# Mutating a minibinder against a streptococcal phage repressor

Let's begin with the surface our binder covers. It is made largely of beta strands, with backbone edges open to hydrogen bonding and a hydrophobic patch bordered by charged side chains. It belongs to our target, a phage transcriptional repressor from Streptococcus.

Here is the target: MQVETIELPVDYDADFVIPVYGDSMEPDYHSGDYVFVKLSVELVDGDIGVFEYYGDAYIKQLLINNEGAFLHSLNDKYSDIQIDRDSDFRIIGEVMGSYREN

And here is the starting binder, 87 residues long: SEIEEKLEEMAEELEKLGLTKGEILRFKVLGQMYLKSPKLIEKYEEFLEKIKEAKEKGELDDLYEEAYEEVKDYEGSNELVVFNPQN

The two are predicted to dock like this:
Amino acid sequence: MQVETIELPVDYDADFVIPVYGDSMEPDYHSGDYVFVKLSVELVDGDIGVFEYYGDAYIKQLLINNEGAFLHSLNDKYSDIQIDRDSDFRIIGEVMGSYREN
Amino acid sequence: SEIEEKLEEMAEELEKLGLTKGEILRFKVLGQMYLKSPKLIEKYEEFLEKIKEAKEKGELDDLYEEAYEEVKDYEGSNELVVFNPQN
């Protein structure tokens, strides 16, 4: 059900919008920003995405390397979260851009 | 509006069936994308009919991928729905 909509001022290839809460993705994203998200199940190393992890949604950077897959916070105050085959984890979509309403 | 009411009712049923917040979010987004084009209404009804069985069979991701392929290329408005995942 629609609660609220945002009209895009630019040609983003996106499917929906979510708000940013907290400071874990600073300095790139601040609490109160909106991110534009494209539904996708395939992300690559370095992509910013929206993920479900143990029932909650997070905006993180996906890192994939020889040690595994990780949800990385751009804010250095936060530790990485390692994802393995047994994790309750789902890729929701890719962040295509952000917007701050004034 | 009648179709938007059906989406919310189905989302409530899916929550009771144990779908996760992310699974319900994807359901709602896909549903709104179907609603952007009258040409997709029959496929939307098929989507609704299949979703409970797909969850029970562990095939929900496959269903969602098929649904997305049906809706992703249709021209829509620049208006995007804001979803609050409650974090």

The binder's short strand, around Leu80, pairs with the target's backbone at Ile6 and Val17. Its second and fourth helices cover target Phe16, Leu39, Val41 and Ile92, with target Asp15, Glu52 and Arg90 at the rim.

All structures and binding effects here come from computation, not measurement. Each step mutates the best design so far, which we call the template, and is compared with it.

## p.Glu8Lys + p.Met33Lys

We start with p.Glu8Lys + p.Met33Lys, and computed binding goes up sharply. Binder Met33 rested against target Asp15; lysine forms a salt bridge with it and also reaches target Leu39. Position 8 lets go of target Met1. The new charge pair is the likely explanation, though neither mutation is tested alone. Both enter the template.

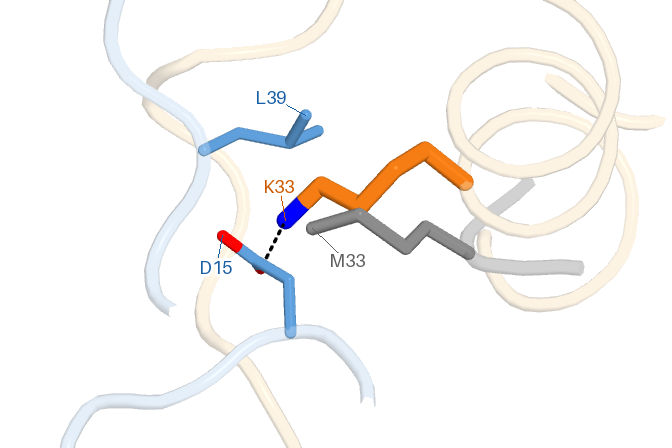
Here is p.Met33Lys, old side chain gray and new orange, with target Asp15 and Leu39 in blue. These views use one predicted model apiece and draw its polar contacts as dashes; the text goes by what most predictions agree on, which may be fewer bonds.

## p.Asn84Ile

With p.Asn84Ile, the design ranks about the same. Isoleucine cannot keep asparagine's side-chain hydrogen bond to target Tyr21, and the pose shifts, forming bonds elsewhere that may compensate. We keep asparagine.

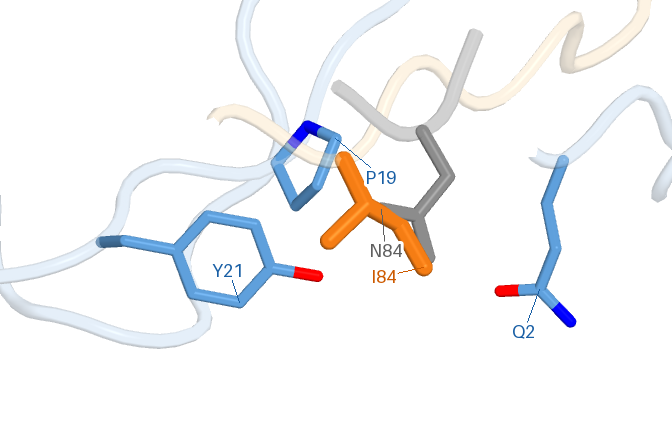
This is p.Asn84Ile beside target Gln2, Pro19 and Tyr21.

## p.Glu12Lys

Next, p.Glu12Lys leaves computed binding essentially level. Neither side chain holds a contact with the target from this spot on the first helix, which probably explains why reversing the charge matters so little. The template stands.

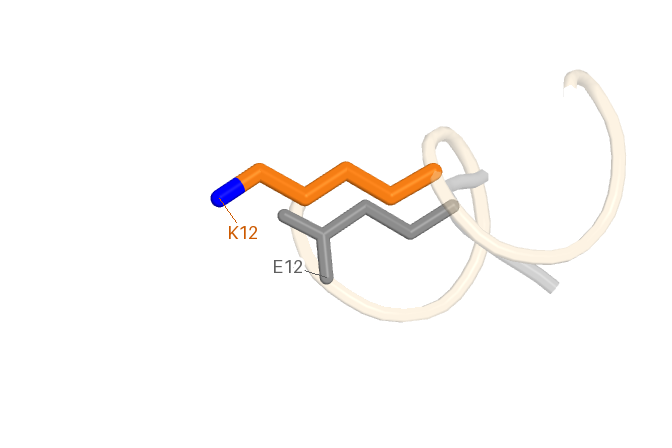
We see p.Glu12Lys, with no target residue close enough to draw.

## p.Ile24Gln

The mutation p.Ile24Gln brings a predicted gain. This second-helix position has no lasting target contact before or after, so direct contacts don't explain it. Nearby, binder Lys21 gains a backbone hydrogen bond with target Gly55, suggesting that the helix settles differently. Gln24 joins the template.

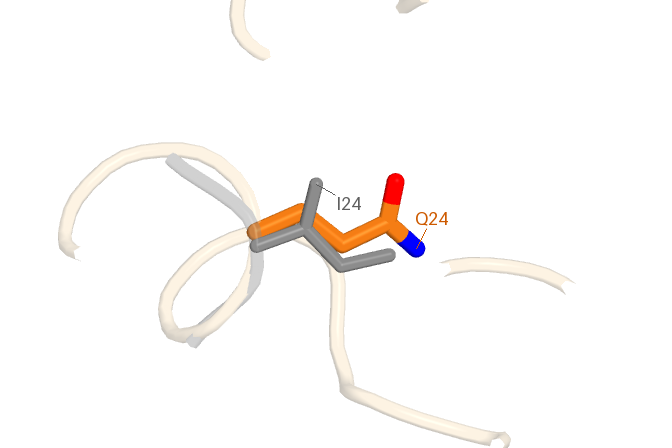
This view shows p.Ile24Gln, with no target residue in drawing range.

## p.Gln86Asn

Shortening a tail side chain with p.Gln86Asn makes little predicted difference. Either amide lies against target Tyr21, so the extra length seems unimportant. Glutamine stays.

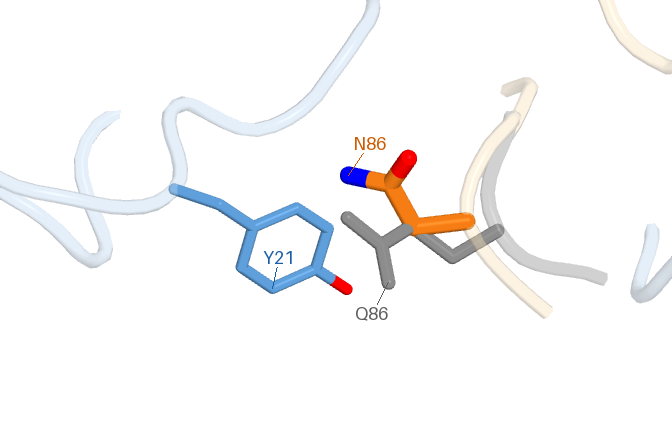
Here p.Gln86Asn appears with target Tyr21.

## p.Gln32Leu + p.Asn84Ile + p.Gln86Asn

Together, p.Gln32Leu + p.Asn84Ile + p.Gln86Asn rank roughly even with the template. On the second helix, Leu32 gives up glutamine's hydrogen bond to the backbone of target Asp15. Both tail residues leave target Tyr21 and bond to the backbone of target Gln2. The exchanges may offset each other, and we adopt none.

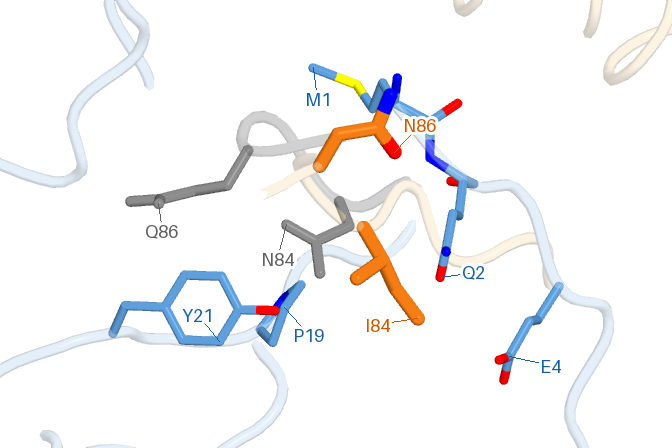
We see p.Asn84Ile + p.Gln86Asn among target Met1, Gln2, Glu4, Pro19 and Tyr21.

## p.Lys33Gly + p.Glu79Arg

With p.Lys33Gly + p.Glu79Arg, predicted binding is weaker. On the binder's strand, Arg79 makes a salt bridge with target Glu7, which glutamate only grazed. But Gly33 loses the bridge to target Asp15 and the contact with target Leu39, and glycine tends to loosen helices. Those costs plausibly outweigh the new bridge. We discard the pair.

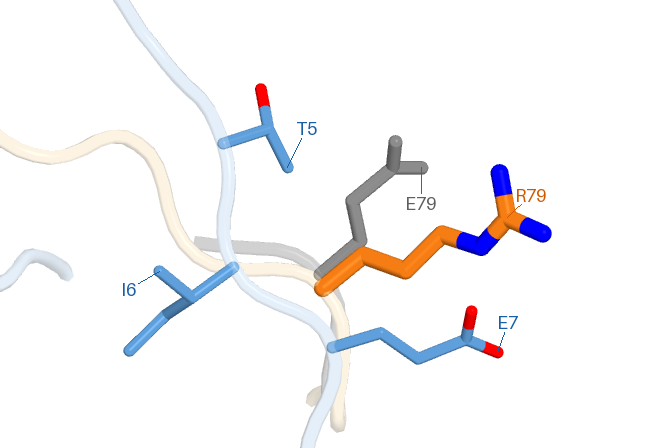
This is p.Glu79Arg alongside target Thr5, Ile6 and Glu7.

## p.Glu12Lys + p.Glu23Gln

Computed binding hardly moves with p.Glu12Lys + p.Glu23Gln. Binder position 12 still contacts nothing on the target. On the second helix, Gln23 removes a negative charge near target Glu52, which sounds helpful but brings no evident benefit. Neither is retained.

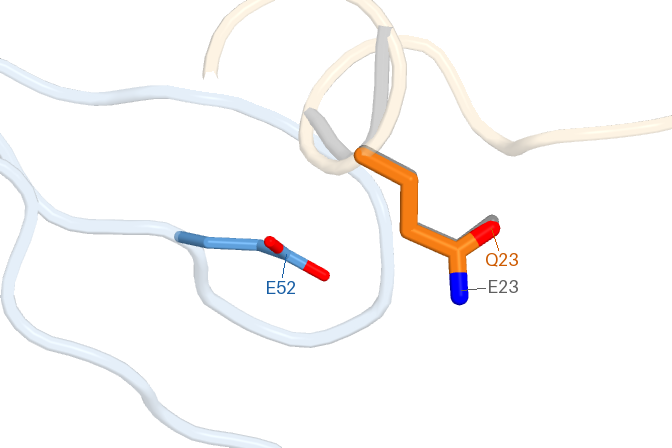
Here p.Glu23Gln is drawn with target Glu52.

## p.Glu23Gln

On its own, p.Glu23Gln is also computed to be neutral. The glutamine just brushes target Glu52. Perhaps the original repulsion costs little because binder Arg26 already pairs with that target carboxylate. Glu23 remains.

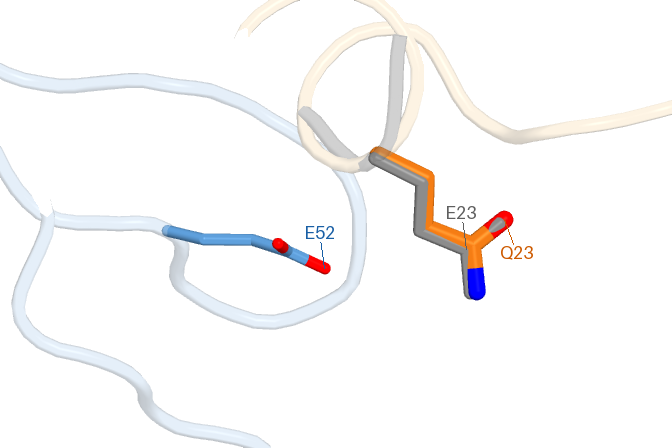
The single mutation p.Glu23Gln appears beside target Glu52.

## p.Gly22Asn

Now p.Gly22Asn, and computed binding goes down steeply. Gly22, early in the second helix, bonds backbone to backbone with target Gly55. Asparagine still bonds to that residue and presses against target Glu52, but binder Thr20 and Lys21 lose their hold on target Gly55. The larger side chain seems to disturb a very close fit, so we keep glycine.

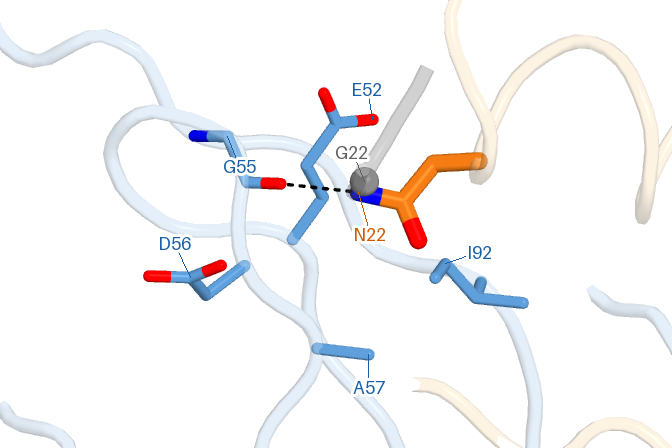
We see p.Gly22Asn with target Glu52, Gly55, Asp56, Ala57 and Ile92.

## p.Ser77Thr

The ranking holds steady with p.Ser77Thr. This loop serine only skims target Ala14, and threonine finds no lasting partner, so the added methyl apparently has little to do. We leave it out.

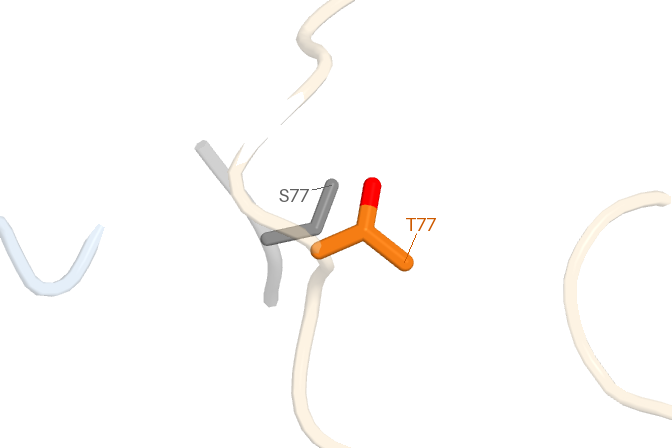
This is p.Ser77Thr, with no target residue near enough to show.

## p.Thr20Glu + p.Gly22Ile + p.Leu30Phe

Combining p.Thr20Glu + p.Gly22Ile + p.Leu30Phe gives a large predicted loss. Binder Phe30 meets target Leu39 more fully than leucine did, and Ile22 reaches target Glu52 and Ile92. However, binder positions 20 through 22 all release target Gly55, and binder Arg26 loses its salt bridge to target Glu52. Bulk at position 22 is again a suspect, though not isolated here. The template is unchanged.

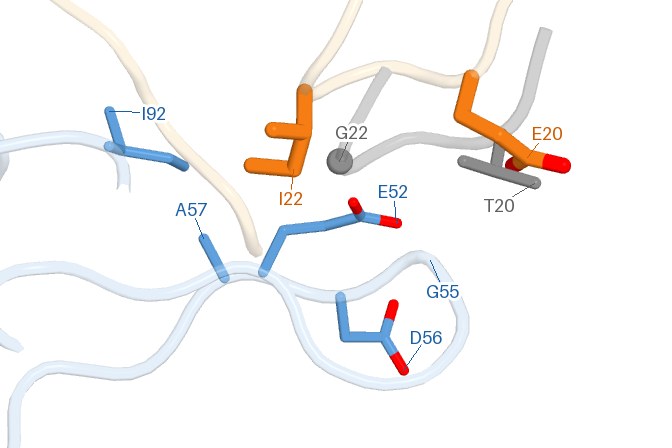
Here are p.Gly22Ile + p.Thr20Glu near target Glu52, Gly55, Asp56, Ala57 and Ile92.

## p.Gly22Ala

For p.Gly22Ala, predicted binding is much as before. Alanine preserves the backbone bond to target Gly55 while touching target Glu52 and Asp56. We can infer room for a methyl group, though probably little more. Glycine stays in the template.

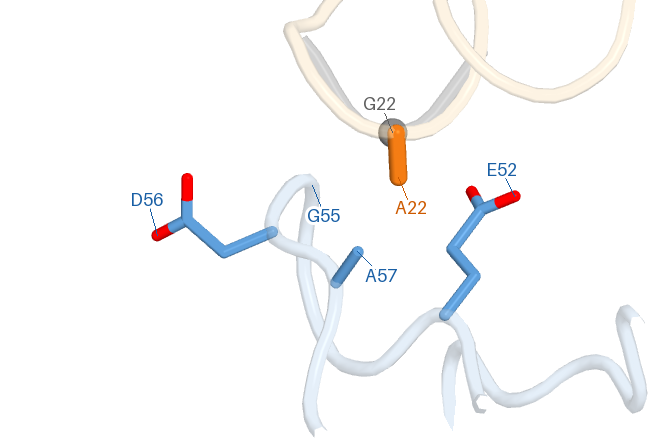
This view places p.Gly22Ala among target Glu52, Gly55, Asp56 and Ala57.

## p.Leu25Tyr + p.Glu79Ser + p.Leu80Ala

The design carrying p.Leu25Tyr + p.Glu79Ser + p.Leu80Ala ranks far worse. Binder Leu80 nestled among target Ala14, Asp15, Phe16 and Val17; alanine keeps the backbone bond to target Ile6 but, of that group, touches only Val17. Tyr25 firms up glancing contacts with target Ala57 and Ile92, and Ser79 bonds to target Glu7, while binder Gly22 loses its bond to target Gly55. Lost strand packing or a displaced helix could be responsible. We take none forward.

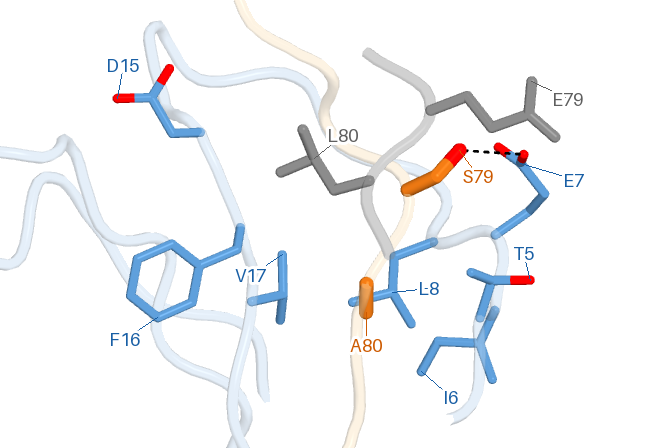
We see p.Leu80Ala + p.Glu79Ser with target Thr5 through Leu8 and Asp15 through Val17.

## p.Glu4Gln + p.Lys33Val + p.Tyr68Asp

This step, p.Glu4Gln + p.Lys33Val + p.Tyr68Asp, is computed to be highly unfavorable. The binder cannot be placed reliably, so we have only the old contacts: binder Glu4 against target Val3, Lys33 bridging to target Asp15, and Tyr68 covering target Leu39, Ser40 and Val41. Removing that positive charge while putting a carboxylate by hydrophobic residues could explain the result. We set these aside.

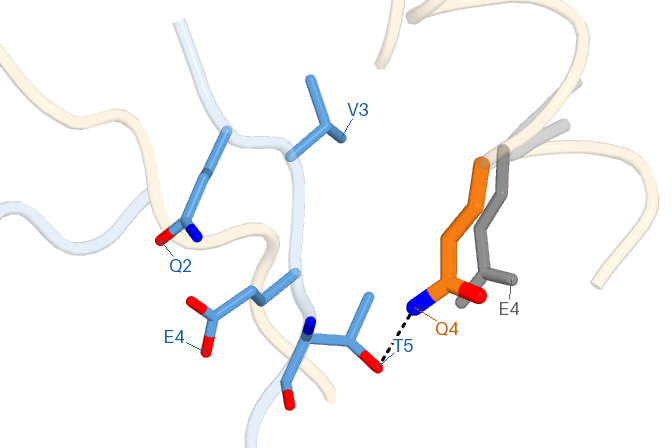
Here p.Glu4Gln is shown with target Gln2, Val3, Glu4 and Thr5.

## p.Thr20Leu + p.Tyr68Phe + p.Asn78Tyr

After p.Thr20Leu + p.Tyr68Phe + p.Asn78Tyr, predicted binding is much weaker. Binder Leu20 still touches target Gly55, and Phe68 keeps tyrosine's partners. Just before the strand, Tyr78 trades a backbone bond with target Leu8 for hydrogen bonds to target Asp11 and Tyr12, and binder Leu80 unpairs from target Ile6. The strand seems to move, but we cannot assign the loss to that. Nothing carries over.

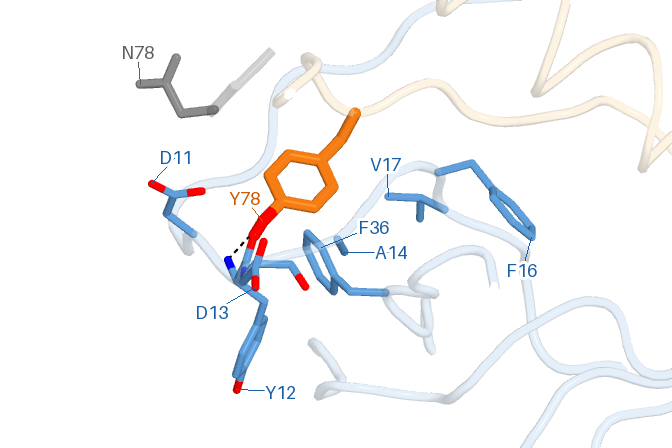
With the old binder laid onto the new pose, p.Asn78Tyr appears among target Asp11 through Ala14, Phe16, Val17 and Phe36.

## p.Asn78Tyr

Taken alone, p.Asn78Tyr ranks about level with the template. Tyrosine merely grazes target Asp15, and the backbone bonds to target Leu8 and Ile6 disappear again, perhaps offset by binder Gln86 bonding to target Ala57. So the previous loss probably involves the mutations at 20 or 68, alone or in combination with this one. We keep Asn78.

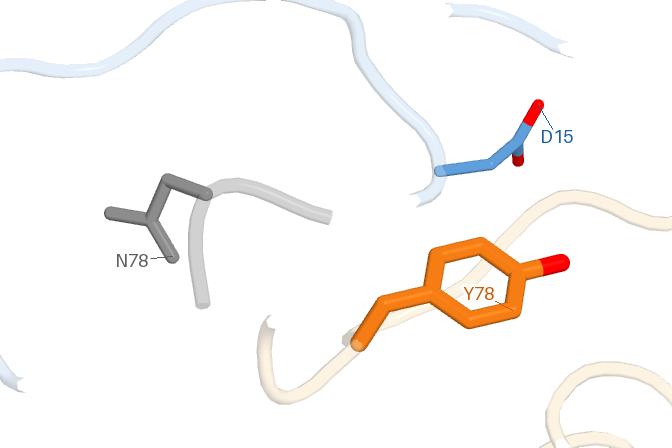
Here is p.Asn78Tyr near target Asp15, with the old binder overlaid on the new pose.

## p.Tyr64Trp + p.Glu65Tyr + p.Val81Ile

With p.Tyr64Trp + p.Glu65Tyr + p.Val81Ile, predicted binding is stronger. On the fourth helix, Trp64 settles onto target Leu39, Val41 and Ile92, which tyrosine scarcely reached. Tyr65 adds contact with target Val41 where glutamate had none, and Ile81 retains the strand's backbone bond to target Val17. Fuller coverage of the hydrophobic patch is a reasonable explanation, but the credit belongs to the set, which enters the template.

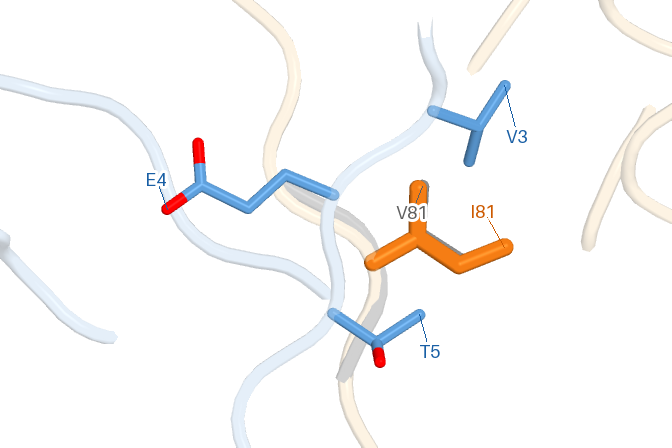
This is p.Val81Ile beside target Val3, Glu4 and Thr5.

## p.Lys33His + p.Glu75Lys + p.Asn84Tyr

Adding p.Lys33His + p.Glu75Lys + p.Asn84Tyr leaves computed binding about where it was. His33 touches target Asp15 without the salt bridge. In a binder loop, Lys75 removes a like charge near target Asp13 and bonds to the backbone of target Ala14. Tyr84 leaves target Tyr21 for target Gln2, Glu4 and Pro19. Gains and losses may cancel, and the template stands.

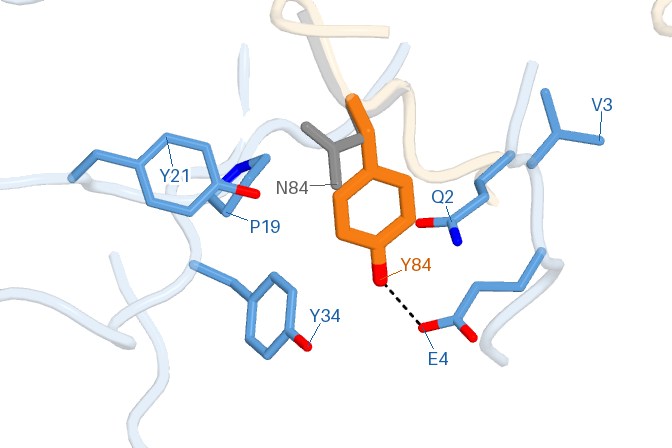
We see p.Asn84Tyr with target Gln2, Val3, Glu4, Pro19, Tyr21 and Tyr34.

## What the predictions favor

Our best design carries p.Glu8Lys + p.Ile24Gln + p.Met33Lys + p.Tyr64Trp + p.Glu65Tyr + p.Val81Ile. It ranks far better than the start, and its interface is predicted with confidence.

Here is its sequence: SEIEEKLKEMAEELEKLGLTKGEQLRFKVLGQKYLKSPKLIEKYEEFLEKIKEAKEKGELDDLWYEAYEEVKDYEGSNELIVFNPQN

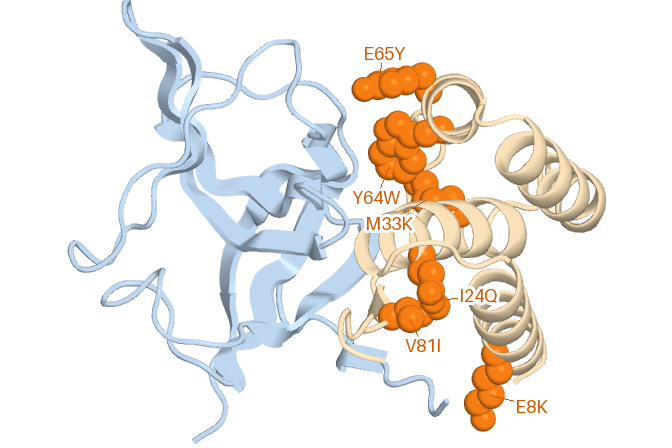
The whole complex shows the target in pale blue, the binder in pale orange and the side chains changed from the start as orange spheres.

So what does this target want from a binder? The predictions favor a strand paired with target Ile6 and Val17, probably with a substantial hydrophobic side chain such as leucine at binder position 80. They favor aromatic residues at binder positions 64, 65 and 68, over the patch around target Leu39 and Val41, and lysine at 33, facing target Asp15, although histidine is tolerated in one combination. These side-chain preferences all come from grouped mutations.

Single mutations tell us that glutamine is favored over isoleucine at binder position 24, for unclear reasons, and that position 22 should be glycine or alanine, letting the helix lie close to target Gly55. The substitutions tried at 12, 23, 77, 84 and 86 matter little on their own.

Above all, the predictions argue against bulk at binder position 22 and, less certainly, against trimming the side chains at 33 and 80 or placing a negative charge at 68, over the target's hydrophobic patch.